# A nanobody interface on a Corynebacterium phospholipase

The target was a Corynebacterium phospholipase, possibly a single domain of it: MIYSLETRDMPGYGNWCGPGHSGPGAPINTLDSLCQKHDKCYGSRGYFACSCDRELVQGIRKNRGKFNGVGENAMALAIATYFNSALCNPLA

The starting binder was a 117-residue nanobody: QVQLQESGGGLVQAGGSLRLSCAASGSISSSAFLGWYRQAPGKQRELVAVINDDITLYADSVKGRFTISRDNAKNTVYLQMDSLRPEDTAVYYCNALDPLSGFRQYWGQGTQVTVSS

Predicted complex (target, then binder):
């Protein structure tokens, strides 16, 4: 039940998705750019902020047509599934 | 803790069909992503198809020819492969990814599919 401060349970993907993936460097694709926004959101609002997780999930849903190939699409859906159910801080 | 076992591979002529099965043992969430990957000699392993509760996704190279499906009562996923081509020759691996168990991945040992002309 111990979660890391950088969504440690999520696998690493691109430059910004998952543990140890907090840049530097530009996002490599649309999903990675959404992960970057989420990482920065935690930086400004606090780790595990529910509002940040909601924005990531909403961003994935909004950008469904912009993911390239089956791999990016599958990872985007898995990330949305995780954060849609993850425990978070509702006061942020 | 989760074991995946593929079956149904074999030798088939171009234009033919095969149905692969992947039986899972152990606890897998109903929201887990179940998928098929393949690896041809000298190539990287590539995702072919994936299914969860709501969505199926396919690699462009197999759309319209392959169909992934799931039988939740048997904890089994299938890959129906129609209109097979020699370039579909590969070892096919079953994979489970469970976002709700910390993104753990489980892999089968693979089943060989060989498509002859």
């Amino acid at each position: 039940m111990i979660y890391s401060l950088e969504t440690r349970d999520m696998p690493g993907y691109g430059n910004w998705c998952g543990p140890g993936h907090s840049g530097p460097g530009a996002p490599i694709n649309t999903l990675d750019s959404l992960c970057q926004k989420h990482d920065k959101c935690y930086g400004s609002r606090g780790y595990f902020a529910c509002s940040c997780d909601r924005e990531l999930v909403q961003g994935i849903r909004k950008n469904r047509g912009k993911f390239n190939g089956v791999g990016e699409n599958a990872m985007a859906l898995a990330i949305a599934t995780y954060f849609n159910s993850a425990l978070c801080n509702p006061l942020a | 803790q989760v074991q995946l076992q593929e079956s149904g591979g074999g030798l088939v002529q171009a234009g033919g069909s095969l149905r692969l099965s992947c039986a899972a043992s152990g606890s897998i969430s109903s929201s887990a992503f179940l998928g098929w990957y393949r690896q041809a000699p000298g190539k990287q392993r590539e995702l072919v198809a994936v299914i969860n509760d709501d969505i199926t996704l396919y690699a462009d190279s197999v759309k319209g020819r392959f169909t992934i499906s799931r039988d939740n009562a048997k904890n089994t996923v299938y890959l129906q492969m129609d209109s097979l081509r020699p370039e579909d020759t590969a070892v096919y691996y079953c994979n489970a990814l469970d976002p709700l168990s910390g993104f753990r991945q489980y892999w089968g040992q693979g089943t060989q599919v060989t498509v002859s002309s």

The site was a largely nonpolar helical surface running from target Val70 to Ser85, bordered by Asp9 and the loop residues Met10 and Pro11. Both chains are numbered sequentially, without an antibody numbering scheme, and all substitutions were in the binder. Structures and effects alike came from computation, and none was measured experimentally.

## CDR3 near target Tyr82

Within the binder, the Phe103→Tyr change sharply decreased predicted affinity. The phenylalanine had lain against target Met10, Pro11, Ala78, Ile79 and Tyr82, whereas the variant could not be placed reliably. This greasy pocket probably offered neither room nor a partner for the added hydroxyl.

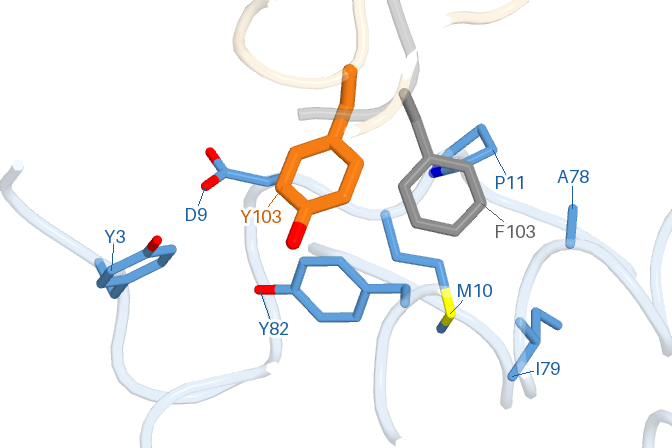
Phe103→Tyr is overlaid on the earlier complex near target Met10, Pro11 and Tyr82, with the old side chain gray, the new one orange and target residues blue. The close-ups each come from a single predicted structure, whose polar contacts are dashed; only those that persist from model to model count as bonds in the text.

Introducing Leu100→Phe greatly lowered predicted binding. The leucine had only grazed target Thr81, Tyr82 and Ser85, and no dependable complex emerged with phenylalanine. Such light contact explained little, although a rigid ring may have fitted poorly there.

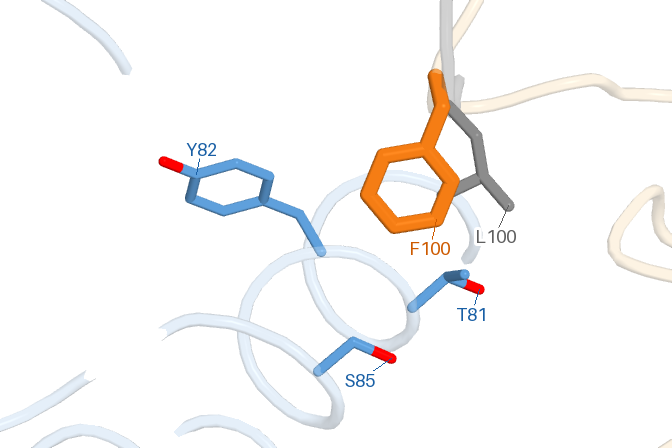
Leu100→Phe is shown beside target Thr81, Tyr82 and Ser85.

## CDR2 around target Leu77, and the CDR3 loop

Introduced into the binder, Ile55→Leu + Phe103→Trp gave a severely compromised predicted affinity. Ile55 had rested on target Leu77 and Phe103 in its pocket, but the variant's position was uncertain. Crowding by the larger indole would be consistent with the tyrosine result, though neither substitution was isolated.

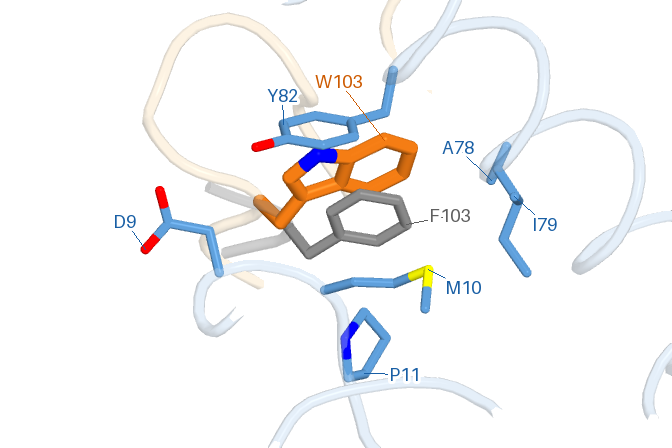
Phe103→Trp is overlaid on the earlier complex near target Met10, Pro11, Ile79 and Tyr82.

Ile55→Arg + Leu100→His was a large predicted loss for binding. It put a charge against target Leu77 and a polar ring near Thr81, and no convincing arrangement was found. Either departure from aliphatic character could have been responsible.

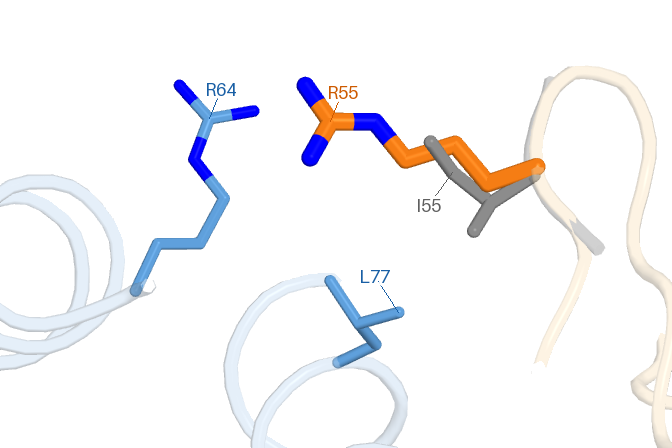
Ile55→Arg is overlaid on the earlier complex near target Arg64 and Leu77.

The Leu57→Ile change markedly decreased computed affinity. Leucine had covered target Asn73, Ala74 and Leu77, while the isoleucine variant lacked a well-defined binding mode. Branching closer to the backbone perhaps disturbed the fit in this particular design.

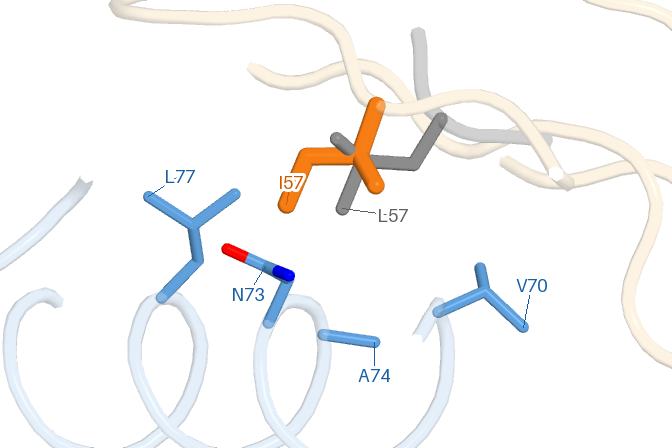
Leu57→Ile is shown with target Asn73, Ala74 and Leu77.

## CDR1 and the rim of the interface

Introducing Phe33→Leu raised predicted binding. Leucine kept the ring's contacts with target Leu77 and Ala78, and binder Leu100 now settled against Thr81. The smaller side chain may have let the binder sit closer to the helix. This variant became the best design so far.

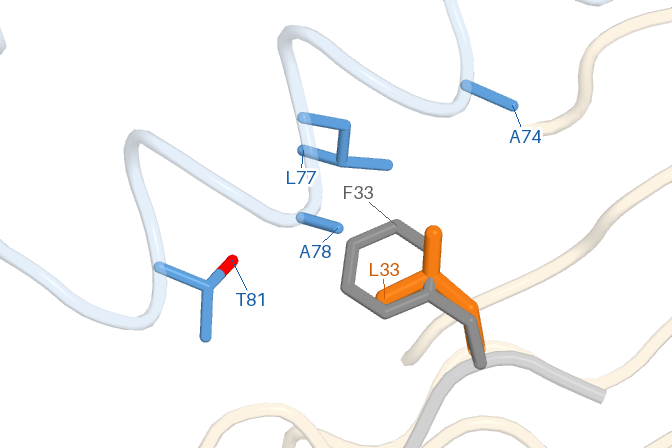
Phe33→Leu is shown with target Ala74, Leu77, Ala78 and Thr81.

Ala59→Gly + Gly102→Gln gave a compromised predicted affinity and was set aside. Position 59 remained marginal to target Val70, while the glutamine leaned on Asp9, which glycine had only brushed. That added contact apparently did not offset some other cost, perhaps altered backbone flexibility at either position.

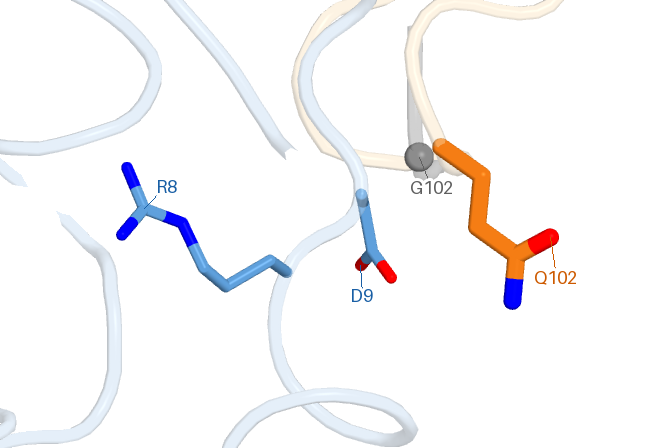
Gly102→Gln is shown beside target Arg8 and Asp9.

Ser31→Lys + Ser101→Arg was a predicted gain for binding, and both substitutions were carried forward. Position 31 skimmed target Thr81 before and after, and neither residue at 101 held a stable contact. The contacts therefore explained neither the gain nor which new positive charge mattered.

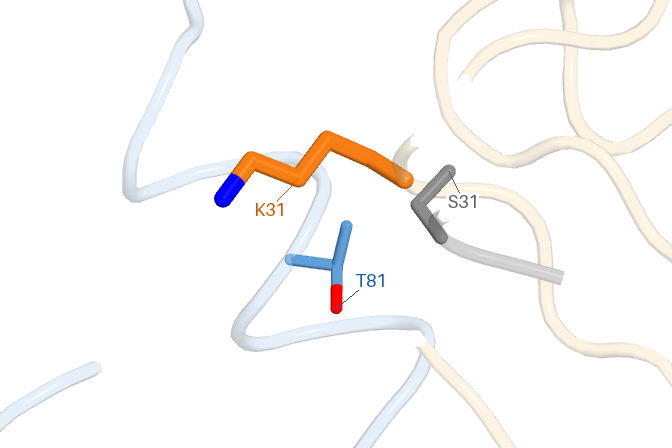
Ser31→Lys is shown near target Thr81.

Within the binder, the Leu33→Ile + Asn52→Trp changes steeply decreased predicted affinity. Both original residues had met target Leu77, with Leu33 also reaching Ala78, and the variant found no reliable placement. A β-branched residue and a bulky indole may together have crowded this part of the helix.

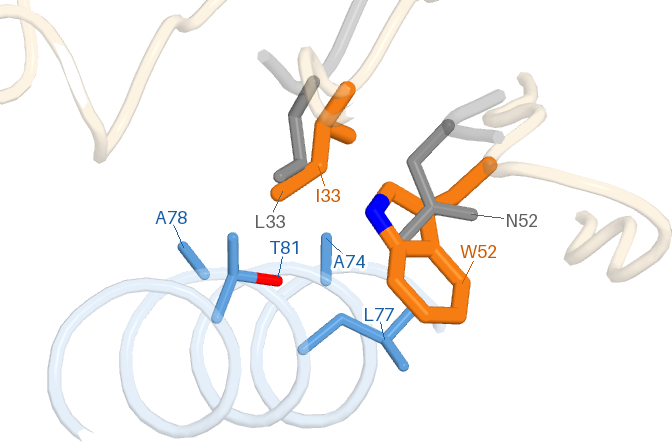
Leu33→Ile + Asn52→Trp is shown with target Leu77, Ala78 and Thr81.

Introducing Tyr58→Glu left predicted binding essentially intact, and the substitution was not retained. Both residues made only glancing contact with target Val70, suggesting that this side chain lay largely outside the interface.

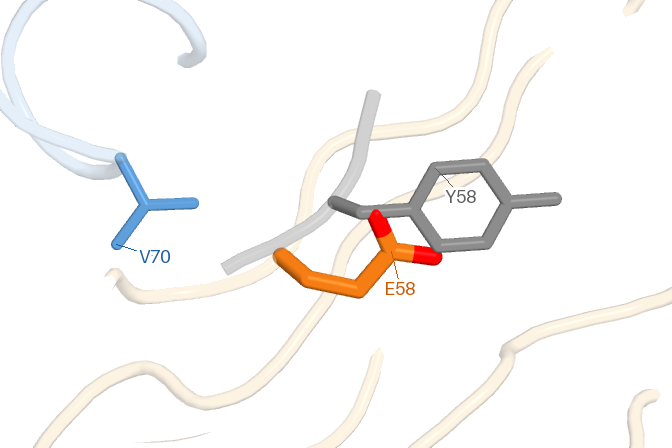
Tyr58→Glu is shown near target Val70.

## The helical face from target Val70 to Tyr82

Introduced into the binder, Asn52→Gln + Gln105→Arg gave an improved predicted affinity. Gln52 preserved the contact with target Leu77 and added a hydrogen bond to Thr81, plausibly through its extra methylene of reach. Arg105 brushed Met75, where glutamine had made no lasting contact, and binder Leu33 extended its coverage to Ala74. The credit could not be divided, and the pair entered the best design so far.

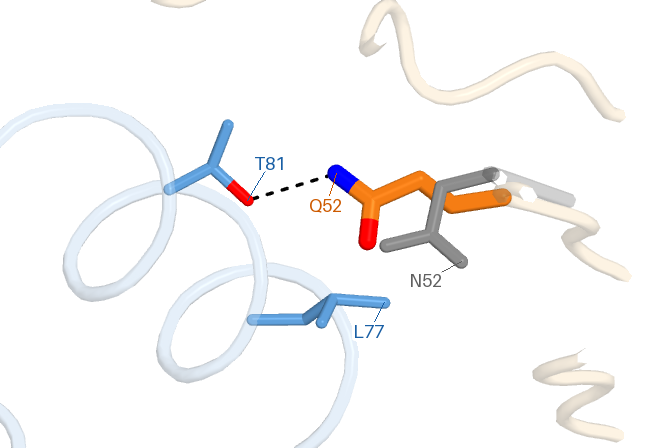
Asn52→Gln is shown with target Leu77 and Thr81.

Leu100→Ser was a predicted loss for binding. Leucine had rested against target Thr81, whereas serine maintained no contact. The short, polar side chain was probably unable to reach the threonine's methyl group.

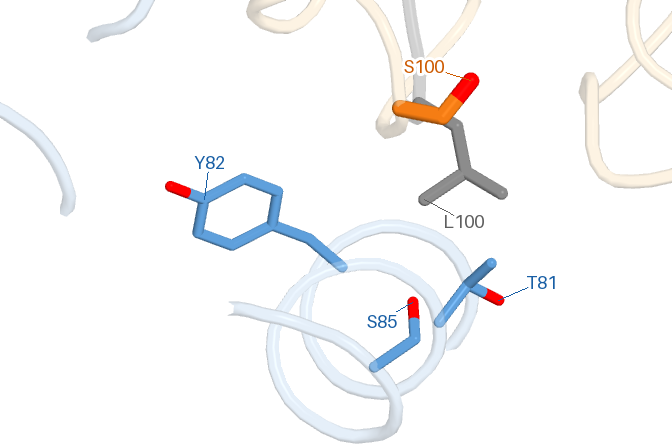
Leu100→Ser is shown beside target Thr81, Tyr82 and Ser85.

The Leu33→Asn + Pro99→Glu changes drastically decreased computed affinity, leaving no credible complex. Leu33 had covered target Ala74, Leu77 and Ala78, and Pro99 had met Ala78, Thr81 and Tyr82. Burying an amide and a carboxylate against this mostly nonpolar surface would likely shed water with little in return.

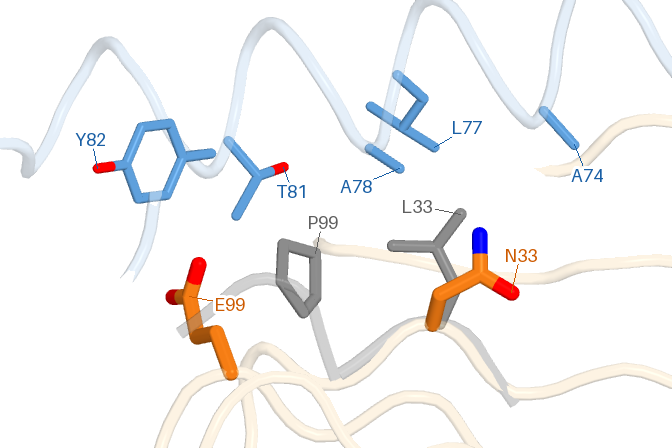
Leu33→Asn + Pro99→Glu is overlaid on the earlier complex near target Leu77, Ala78 and Tyr82.

Introducing Val50→Ala + Tyr58→Asn lowered predicted binding. The two positions stayed peripheral to target Ala74 and Val70, respectively. Elsewhere, binder Leu57 gained contact with Leu77 and Ala59 with Val70, but Leu33 lost Leu77 and Ala78. Since position 58 had tolerated glutamate, lost support from Val50 was a plausible but unproven cause of this shift.

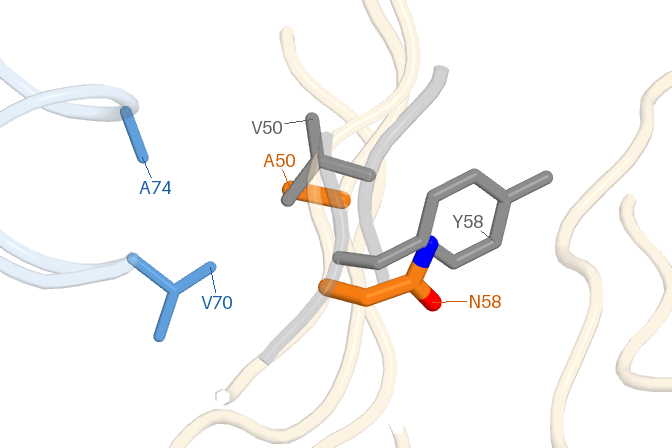
Val50→Ala + Tyr58→Asn is shown with target Val70 and Ala74.

Leu33→Asp + Pro99→Thr gave a heavily compromised predicted affinity. The contacts of both residues around target Ala78 gave way to an ill-defined complex. A buried charge at 33 or the loss of proline's constraint on CDR3 could each have accounted for this.

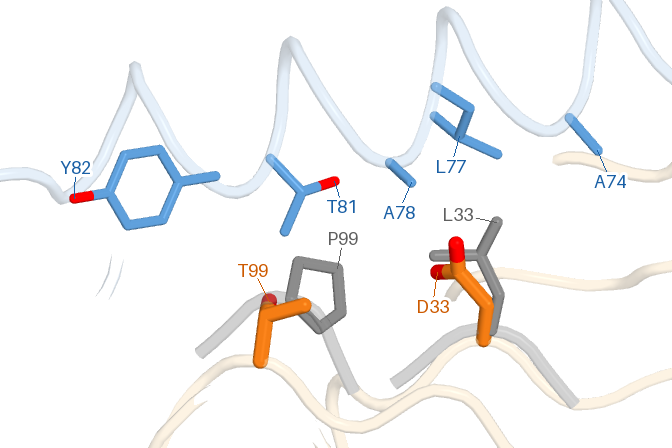
Leu33→Asp + Pro99→Thr is overlaid on the earlier complex near target Leu77, Ala78 and Tyr82.

## The flanks near target Asn73 and Asp9

Leu57→Met + Leu100→Ala was a major predicted loss for binding. Leu57 had lain on target Asn73 and Ala74, and Leu100 on Thr81, but the variant could not be positioned with confidence. Alanine, like serine, was probably too short, and the more flexible methionine may have added to the cost.

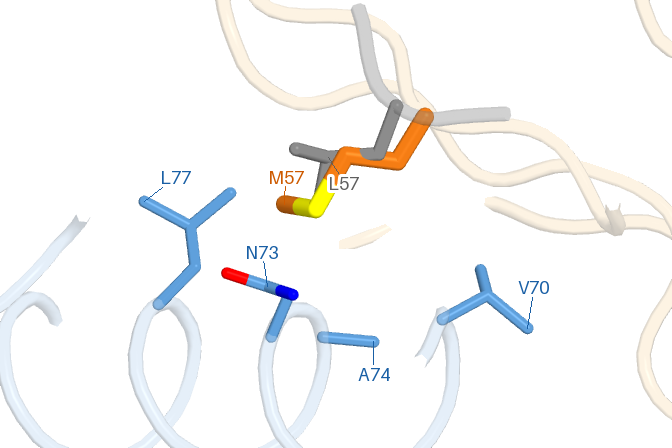
Leu57→Met is shown with target Asn73, Ala74 and Leu77.

Within the binder, the Leu33→Trp + Gly102→Trp changes greatly decreased predicted affinity, and no trustworthy arrangement remained. Gly102 had merely skirted target Asp9, whereas Leu33 had sat directly on the helix. As even phenylalanine had fared worse than leucine at 33, excess bulk there was the likelier explanation.

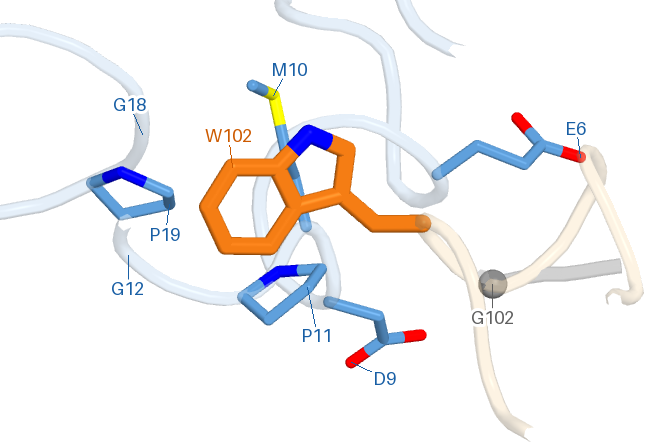
Gly102→Trp is overlaid on the earlier complex near target Glu6, Asp9, Met10 and Pro11.

Introducing Leu57→Ile + Gly102→His left predicted binding about the same, and the pair was not adopted. Ile57 kept target Asn73 but exchanged Ala74 for Val70, which binder Ala59 also engaged. His102 lay against Asp9 and hydrogen-bonded to it and to the backbone of Glu6. Isoleucine alone had been very costly in the starting design, so either the histidine compensated or the intervening substitutions had made position 57 more forgiving.

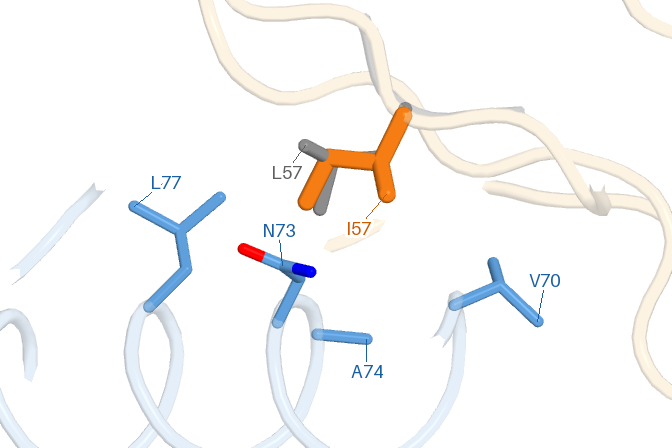
Leu57→Ile is shown with target Val70, Asn73 and Ala74.

Introduced into the binder, Leu97→Met + Gly102→Tyr gave a predicted affinity that was roughly conserved, and neither substitution was kept. Methionine firmed up a faint contact with target Ala78, and tyrosine did the same at Asp9. Position 102 thus appeared to have room for a ring, although the added contacts brought no net benefit.

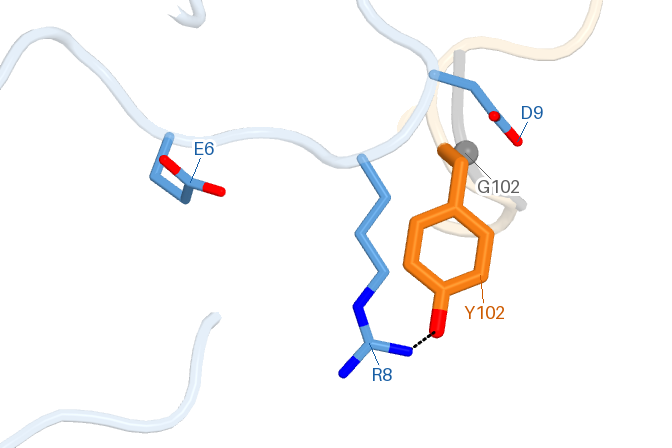
Gly102→Tyr is shown beside target Glu6, Arg8 and Asp9.

## The interface as a whole

The best design overall carried Ser31→Lys + Phe33→Leu + Asn52→Gln + Ser101→Arg + Gln105→Arg. Its predicted binding was far better than that of the starting nanobody, although the modelled interface was only moderately certain.

Its sequence was: QVQLQESGGGLVQAGGSLRLSCAASGSISSKALLGWYRQAPGKQRELVAVIQDDITLYADSVKGRFTISRDNAKNTVYLQMDSLRPEDTAVYYCNALDPLRGFRRYWGQGTQVTVSS

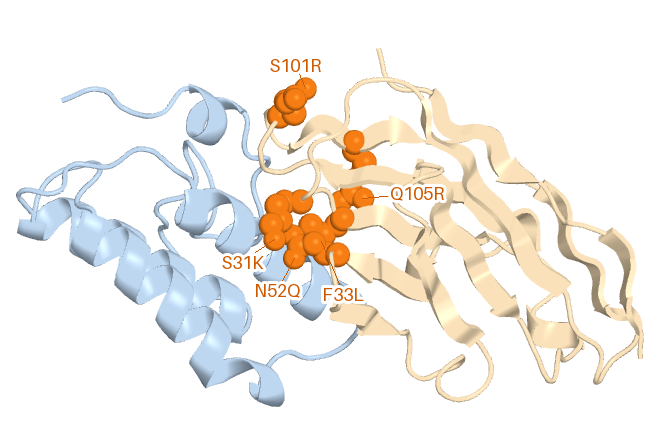
The final complex is shown with the target pale blue, the binder pale orange and the side chains that differ from the start as orange spheres.

The predictions favored closely fitted nonpolar side chains along the target helix. Binder Leu33 covered target Ala74, Leu77 and Ala78, Pro99 met Ala78, Thr81 and Tyr82, and Phe103 occupied the pocket formed by Met10, Pro11, Ala78 and Tyr82. Around them, binder Leu47 lay on target Val70, Ile55 on Leu77, Leu57 on Asn73 and Ala74, and Leu100 on Thr81. Single substitutions supported leucine at 33 and 100, phenylalanine at 103 and, in the starting design, leucine at 57. The evidence for Ile55 and Pro99 came only from paired changes, and Leu47 was never varied.

Polar residues were favored at the margins, with Gln52 hydrogen-bonding to target Thr81 and basic residues at binder positions 31, 101 and 105, though none was tested alone. Positions 58 and 102 tolerated some variation without predicted gain. The predictions argued against enlarging Phe103, shortening Leu100 or making it aromatic, and placing bulky, polar or charged side chains at the nonpolar center around target Leu77 and Ala78.